# Point mutations in a minibinder against a cupin type-2 domain-containing protein

The target is a cupin type-2 domain-containing protein.

Target sequence: MSNAKDYPYATHLDVKFPGLSIVDVPALVRACTDRWYNQTLCRVNDSVVRLGVMEGEYHWHKHENDDEFFFVLEGHFIIDLEDRSIDLRPREGFVVPKGVVHCTRAPERAVILMVETAAVVPTGDA

Starting binder sequence: PIDDADINLDDISDPFARYRRLKRLFRRYLRQGKAGELDAAEMRRVFRRLIRLLVHELEAAEDPALIRKLIALGQRMMRENRALMAEYERQARQ

The two are predicted to dock like this:
């Protein structure tokens, strides 16, 4: 393990779909073989929509200046907060506000959408 | 009652020593919780403090070996705390 870029989580910031394009989530999910893979689908104003295909546990962290919205497409996604856990099933969503310490996990393979500001570095500053 | 002032790492400069102290503090918390020495509010307060210390240490860590240890510790802390709280709730119903 080395610096933040070498965390065992794959994160890709390049925007895959321009405006006026269908965002083909099923194709991306079928192509994904990583256990924890975060990629950027499209940009909407100053925010981006990201797709996560995830199984396992992330680490405890916070985003000091940015809210993060999670929305489940498939599977079971859990957001652990300091005082409780938020259990999300398909078609459920949750916002983790800026500054809130949390840890995310997917006990089984989950597919989620995430919405956050375009400036967010998911693992922290480079 | 547990005093939050005793749950800190401020007197330790070595990051690996801070990690070891954090691990010991968590183990003490588990022991006290299992022994019935803490009520639910105290357990939540102490665990919150321990997680905040963990996040702070992970944010500051530069050594990859330390980062791996802190990630693993955080995951273990969550799993064991869930088990502790479940056992506490089961005992309270008796």

All structures here are computed models, so every effect on binding is a prediction rather than a measurement.

## 1. Isoleucine 51 to methionine

Engineered into the starting design, which is the initial template, the isoleucine 51 to methionine mutation is predicted to loosen binding. It puts a longer, more flexible side chain on the binder's second helix. Neither version docks convincingly, so the comparison is uncertain and no contact explains it.

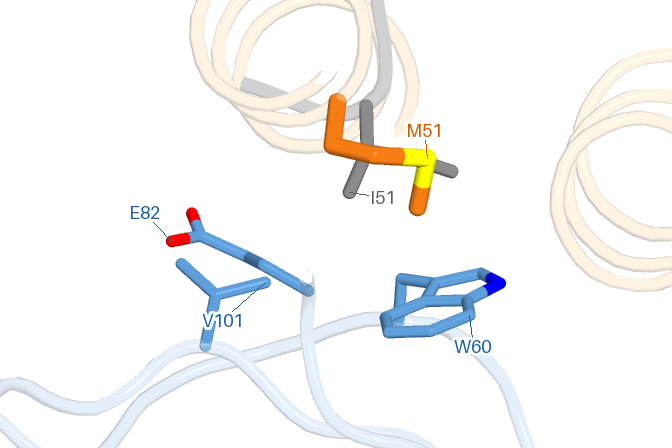
Isoleucine 51 to methionine with target Trp60, Glu82 and Val101; close-ups show the old side chain in gray, the new in orange and target residues in blue. The close-ups each come from a single predicted structure, whose polar contacts are dashed; the text follows the consensus of the predictions, so the two can differ.

## 2. Glycine 74 to glutamine

What the glycine 74 to glutamine mutation does to predicted binding, relative to the template, is reduce it. The third helix gains a polar side chain where it had none, but with both placements unreliable, the cause remains open.

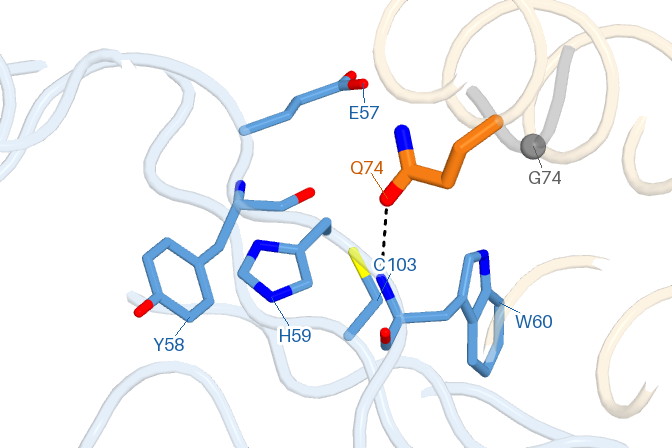
Glycine 74 to glutamine with target Tyr58, His59 and Trp60.

## 3. Arginine 82 to glutamine

The arginine 82 to glutamine mutant is expected to bind less avidly than the template. The third helix loses a positive charge, though neither model is certain enough to identify a partner for it.

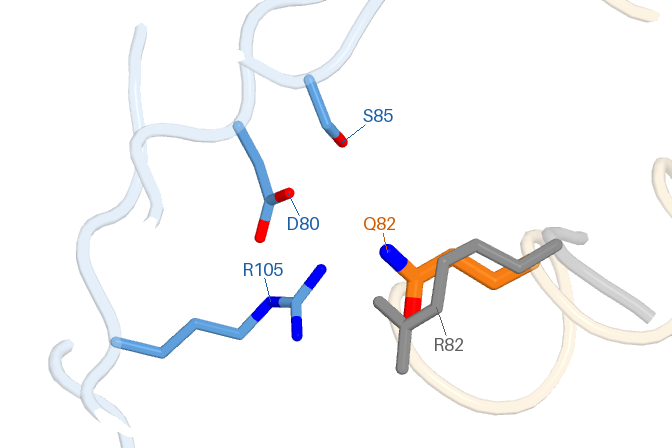
Arginine 82 to glutamine with target Asp80, Ser85 and Arg105.

## 4. Glutamate 59 to tyrosine

With glutamate 59 changed to tyrosine, the binder may well bind less avidly, the prediction suggests. An aromatic ring replaces an acid on the second helix. Again, no dependable complex emerges to explain the result, and the starting design remains the template.

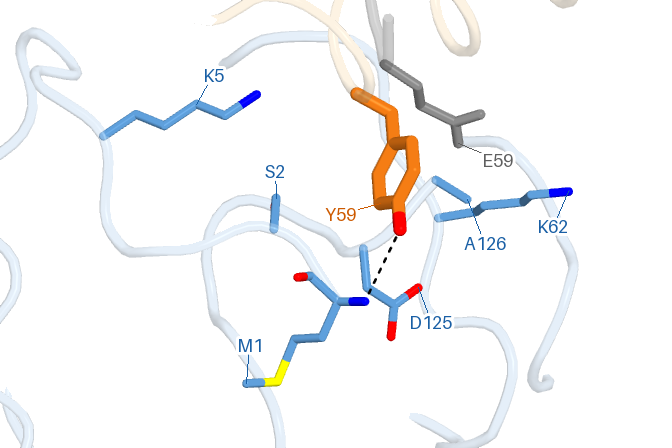
Glutamate 59 to tyrosine with target Lys5, Lys62 and Asp125.

## 5. Glutamine 75 to asparagine

The glutamine 75 to asparagine mutant's affinity is estimated to be higher than the template's, and a well-defined complex now appears. Asn75, on the third helix, rests against target Glu57 and hydrogen-bonds to the backbone of target Tyr58. The shorter side chain may hold its amide at a suitable distance from this loop, although Gln75 offers no reliable contacts for comparison. This mutant becomes the template.

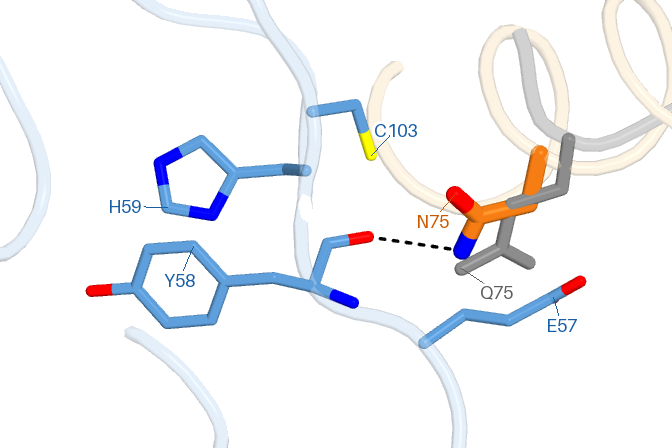
Glutamine 75 to asparagine with target Glu57, Tyr58 and His59.

## 6. Glutamate 59 to glutamine

Under the glutamate 59 to glutamine mutation, predicted affinity moves downward. In the template, Glu59 forms a salt bridge with target Lys62 and a backbone hydrogen bond to target Lys5, while lying against the similarly charged target Asp125. The neutral mutant has no trustworthy placement, suggesting that the salt bridge is worth more than relief from that repulsion.

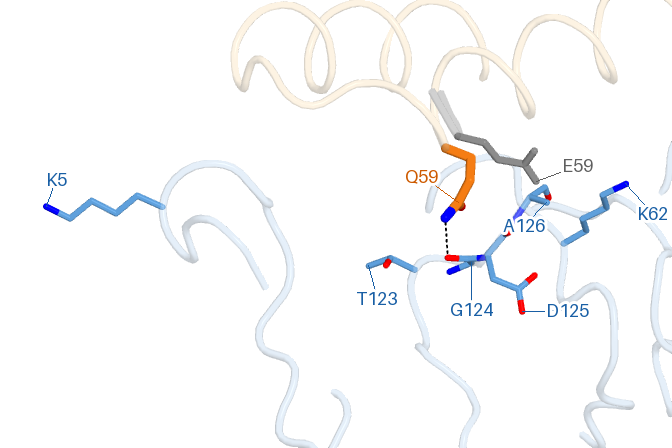
Glutamate 59 to glutamine with target Lys5, Lys62 and Asp125.

## 7. Proline 64 to serine

Introduced into the template, the proline 64 to serine mutation is predicted to tighten binding. Pro64, at the start of the third helix, simply sits against target Asp6. Serine keeps that contact and adds a hydrogen bond, which proline cannot donate and which plausibly explains the gain. Ser64 joins Asn75 in the template.

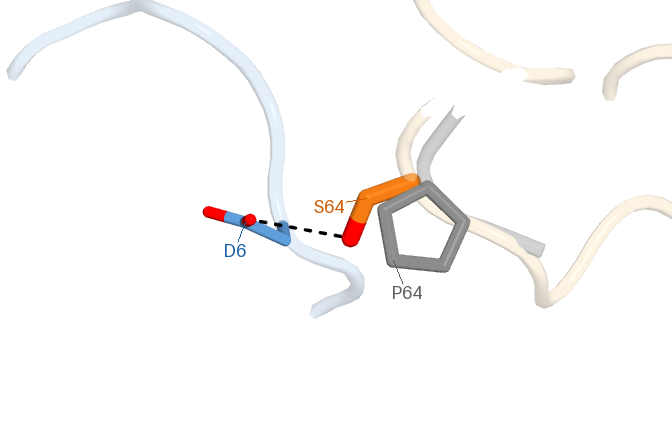
Proline 64 to serine with target Asp6.

## 8. Isoleucine 67 to valine

What the isoleucine 67 to valine mutation does to computed binding is essentially nothing. Both side chains reach from the third helix to target Lys5 and Tyr7, so the extra carbon seems dispensable, although binder Ser64 no longer packs against target Asp6. The template keeps isoleucine.

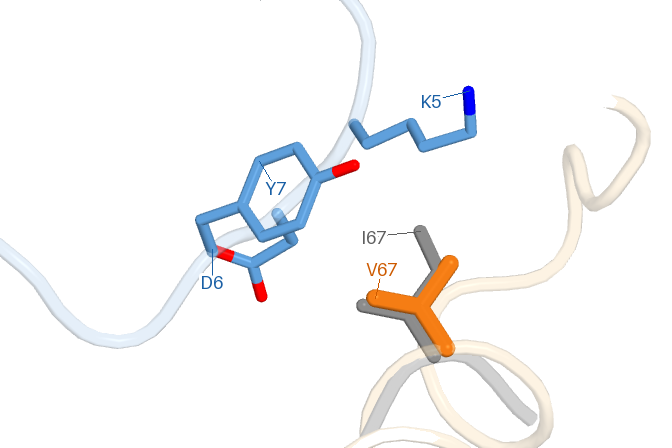
Isoleucine 67 to valine with target Lys5, Asp6 and Tyr7.

## 9. Glycine 74 to arginine

The glycine 74 to arginine mutant should, by prediction, bind far less avidly than the template. The backbone of Gly74 hydrogen-bonds to target Trp60, whereas the mutant finds no convincing position. Such a close approach probably leaves little room for a long side chain, which would also fit the glutamine result.

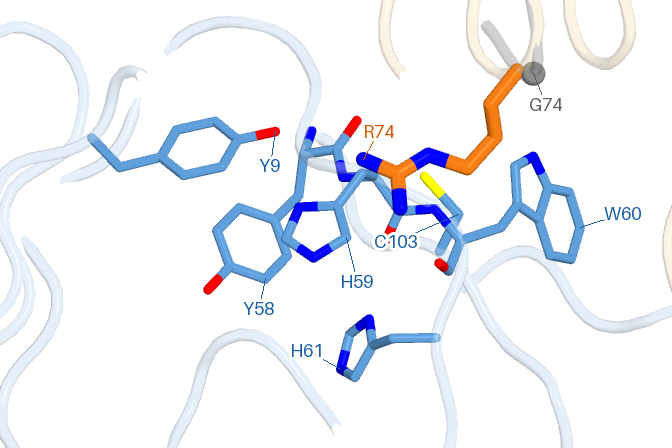
Glycine 74 to arginine, laid onto the template's pose, with target Tyr58, His59 and Trp60.

## 10. Glutamate 59 to arginine

With glutamate 59 changed to arginine, the models indicate that the binder may well bind much less avidly. Arg59 keeps the backbone bond to target Lys5, lies against target Asp125 and Ala126, and hydrogen-bonds to the Asp125 backbone. However, the salt bridge to target Lys62 disappears, and binder Val55 leaves target Val101. The new contacts apparently cannot repay these losses.

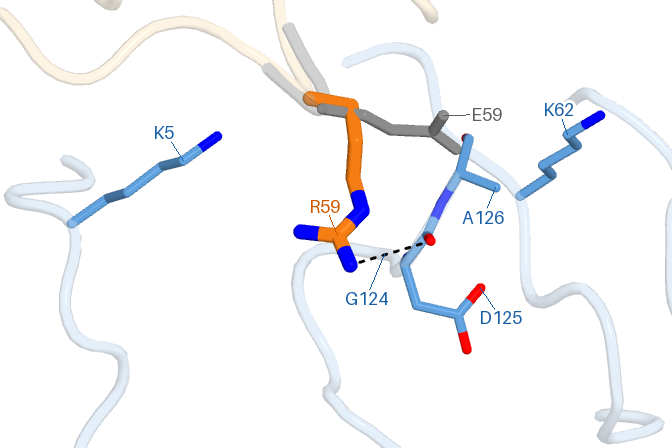
Glutamate 59 to arginine with target Lys62, Asp125 and Ala126.

## 11. Glutamate 59 to aspartate

The glutamate 59 to aspartate mutant's affinity is estimated to be lower than the template's. Asp59 retains the charge and the backbone bond to target Lys5, but trades target Lys62 and Asp125 for packing and a hydrogen bond at target Ala126. Binder Arg48 gains a salt bridge to target Glu82, seemingly without compensating. Taken together, the substitutions suggest that reaching Lys62 takes both glutamate's charge and its length.

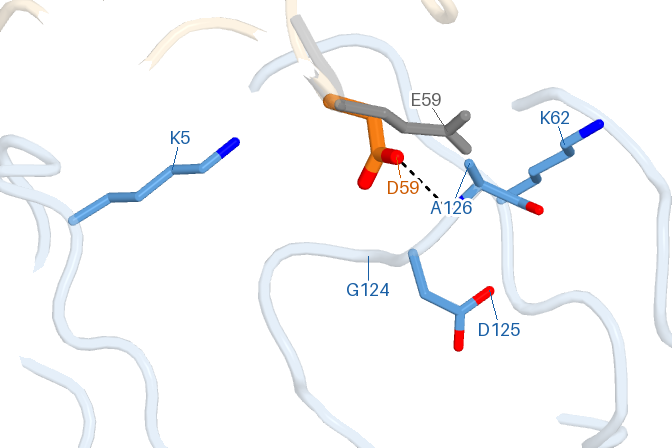
Glutamate 59 to aspartate with target Lys62, Asp125 and Ala126.

## 12. Arginine 68 to glutamate

Under the arginine 68 to glutamate mutation, computed affinity moves sharply downward. Arg68, on the third helix, only grazes target Asp6, and Glu68 makes no persistent contact. The contacts alone do not explain so large a drop; longer-range repulsion from Asp6 is one possibility.

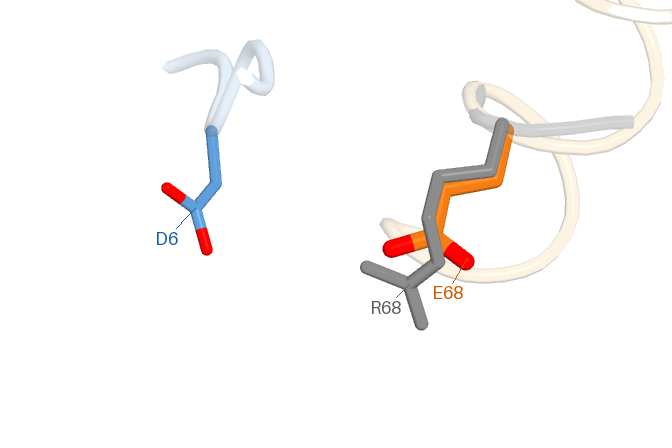
Arginine 68 to glutamate with target Asp6.

## 13. Arginine 52 to tyrosine

Engineered into the template, the arginine 52 to tyrosine mutation is predicted to loosen binding greatly. Arg52, on the second helix, lies along target Glu82 and forms a salt bridge with it. Tyrosine cannot supply that charge, which may be why the mutant no longer docks reliably.

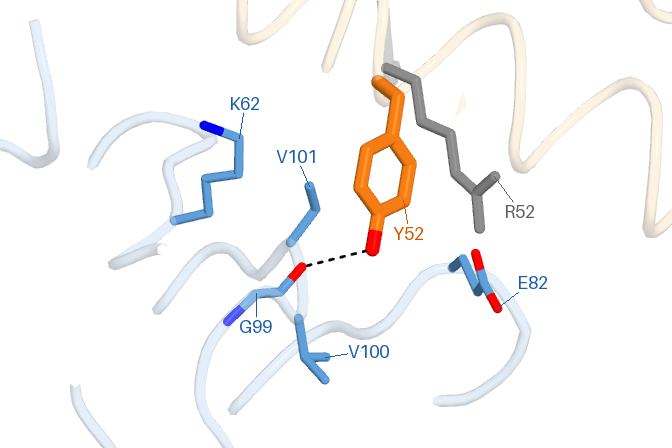
Arginine 52 to tyrosine with target Lys62, Glu82 and Val101.

## 14. Methionine 78 to glycine

What the methionine 78 to glycine mutation does to predicted binding is improve it greatly. Met78, on the third helix, presses against target Trp60 and Asp80, while Gly78 only brushes Trp60. Binder Leu54 also loses contact with Trp60, but binder Arg82 gains a salt bridge to Asp80. Methionine may have obstructed that pairing, making its removal worth the lost packing and glycine's usual cost to helix stability. Gly78 enters the template.

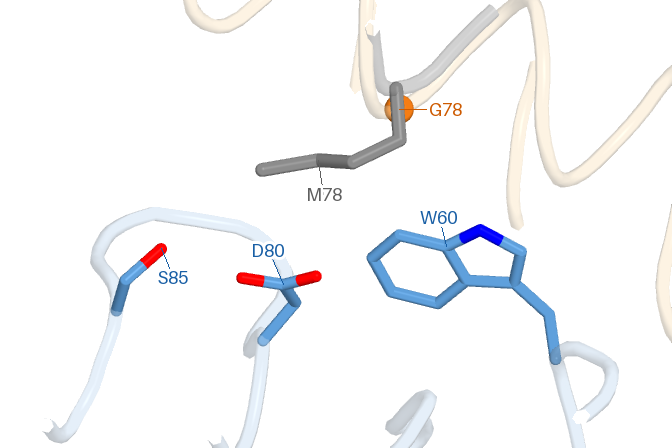
Methionine 78 to glycine with target Trp60, Asp80 and Ser85.

## 15. Valine 55 to serine

The valine 55 to serine mutant is expected to bind less avidly than the template. Val55, on the second helix, nestles against target Trp60, His61 and Val101; serine reaches only Val101. Binder Leu54 now meets Trp60 and binder Glu59 meets target Ala126, but the salt bridge to target Lys62 is lost. Serine is probably too small and polar to fill this site.

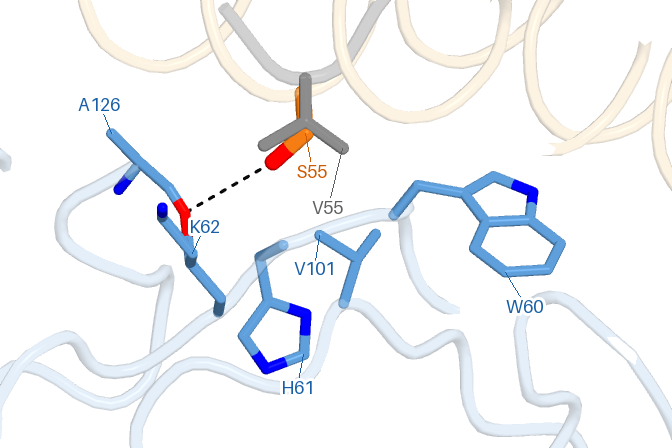
Valine 55 to serine with target Trp60, His61 and Val101.

## 16. Valine 55 to phenylalanine

With valine 55 changed to phenylalanine, predicted binding may well be far weaker. The ring contacts target His61 and Lys62, giving up target Trp60 and Val101. Binder Leu54 picks up Trp60, but binder Glu59 loses both its Lys62 salt bridge and its contact with target Asp125. Alongside serine, this suggests that the site needs valine's size as well as its hydrophobicity.

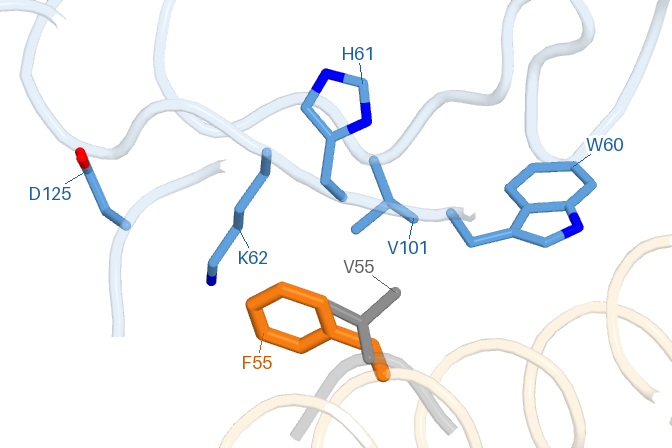
Valine 55 to phenylalanine with target Trp60, His61, Lys62 and Val101.

## 17. Glycine 74 to phenylalanine

The glycine 74 to phenylalanine mutant's affinity is estimated to be much lower than the template's. Where Gly74 makes its backbone bond to target Trp60, phenylalanine yields no credible complex. Neutral polar, charged and aromatic replacements all fare worse here, pointing to bulk as the likely problem.

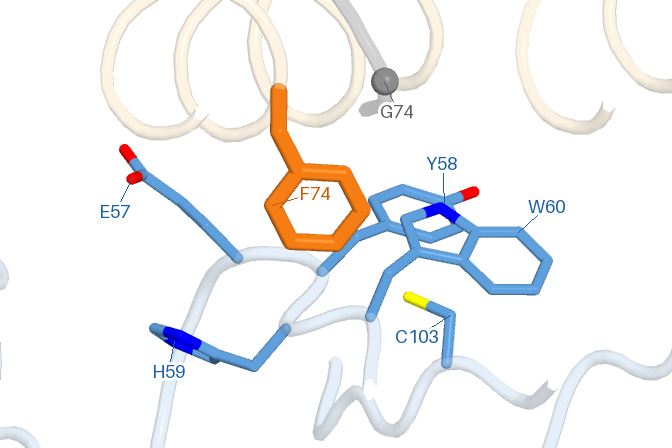
Glycine 74 to phenylalanine with target Tyr58, His59 and Trp60.

## What the target wants from a binder

The best design is mutant 14, carrying Ser64, Asn75 and Gly78. It has a confidently modeled interface and is predicted to bind far better than the starting design.

Final binder sequence: PIDDADINLDDISDPFARYRRLKRLFRRYLRQGKAGELDAAEMRRVFRRLIRLLVHELEAAEDSALIRKLIALGNRMGRENRALMAEYERQARQ

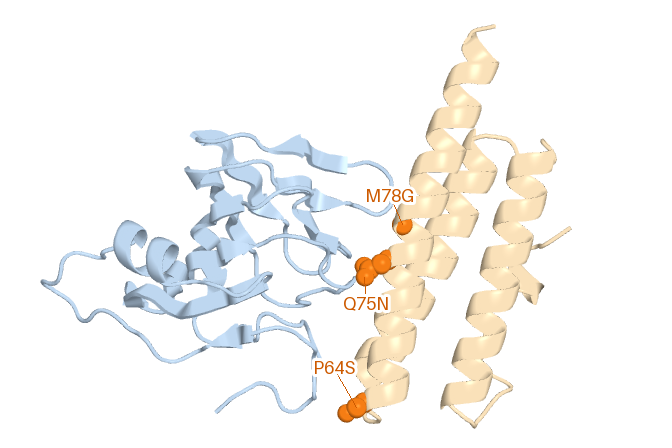
The final complex, with the target pale blue, the binder pale orange and side chains that differ from the start as orange spheres.

The predictions favor a closely fitted hydrophobic center around target Trp60, supplied by binder Phe47, Ile51 and Val55. Position 55 suits a compact, branched side chain. Glycine is preferred at binder position 74, where the backbone meets Trp60, and over methionine at 78. Binder Leu58 and Ile71 cover target His59, and Ile67 lies against target Lys5 and Tyr7, where valine serves about equally.

Short polar side chains are favored toward the edges: binder Ser64 for target Asp6, and Asn75 for the target's Tyr58 backbone. The backbones of binder Leu58, Glu59 and Ala61 hold target Lys5.

Complementary charges surround this center. Binder Arg48 and Arg52 pair with target Glu82, Arg79 with target Glu57, and Arg82 with target Asp80, despite the nearby target Arg105. Binder position 59 favors glutamate, which reaches target Lys62.

The models argue against bulk at binder positions 74 and 78, a much smaller or larger residue at 55, a negative charge at 68, and giving up the salt bridges at 52 and 59.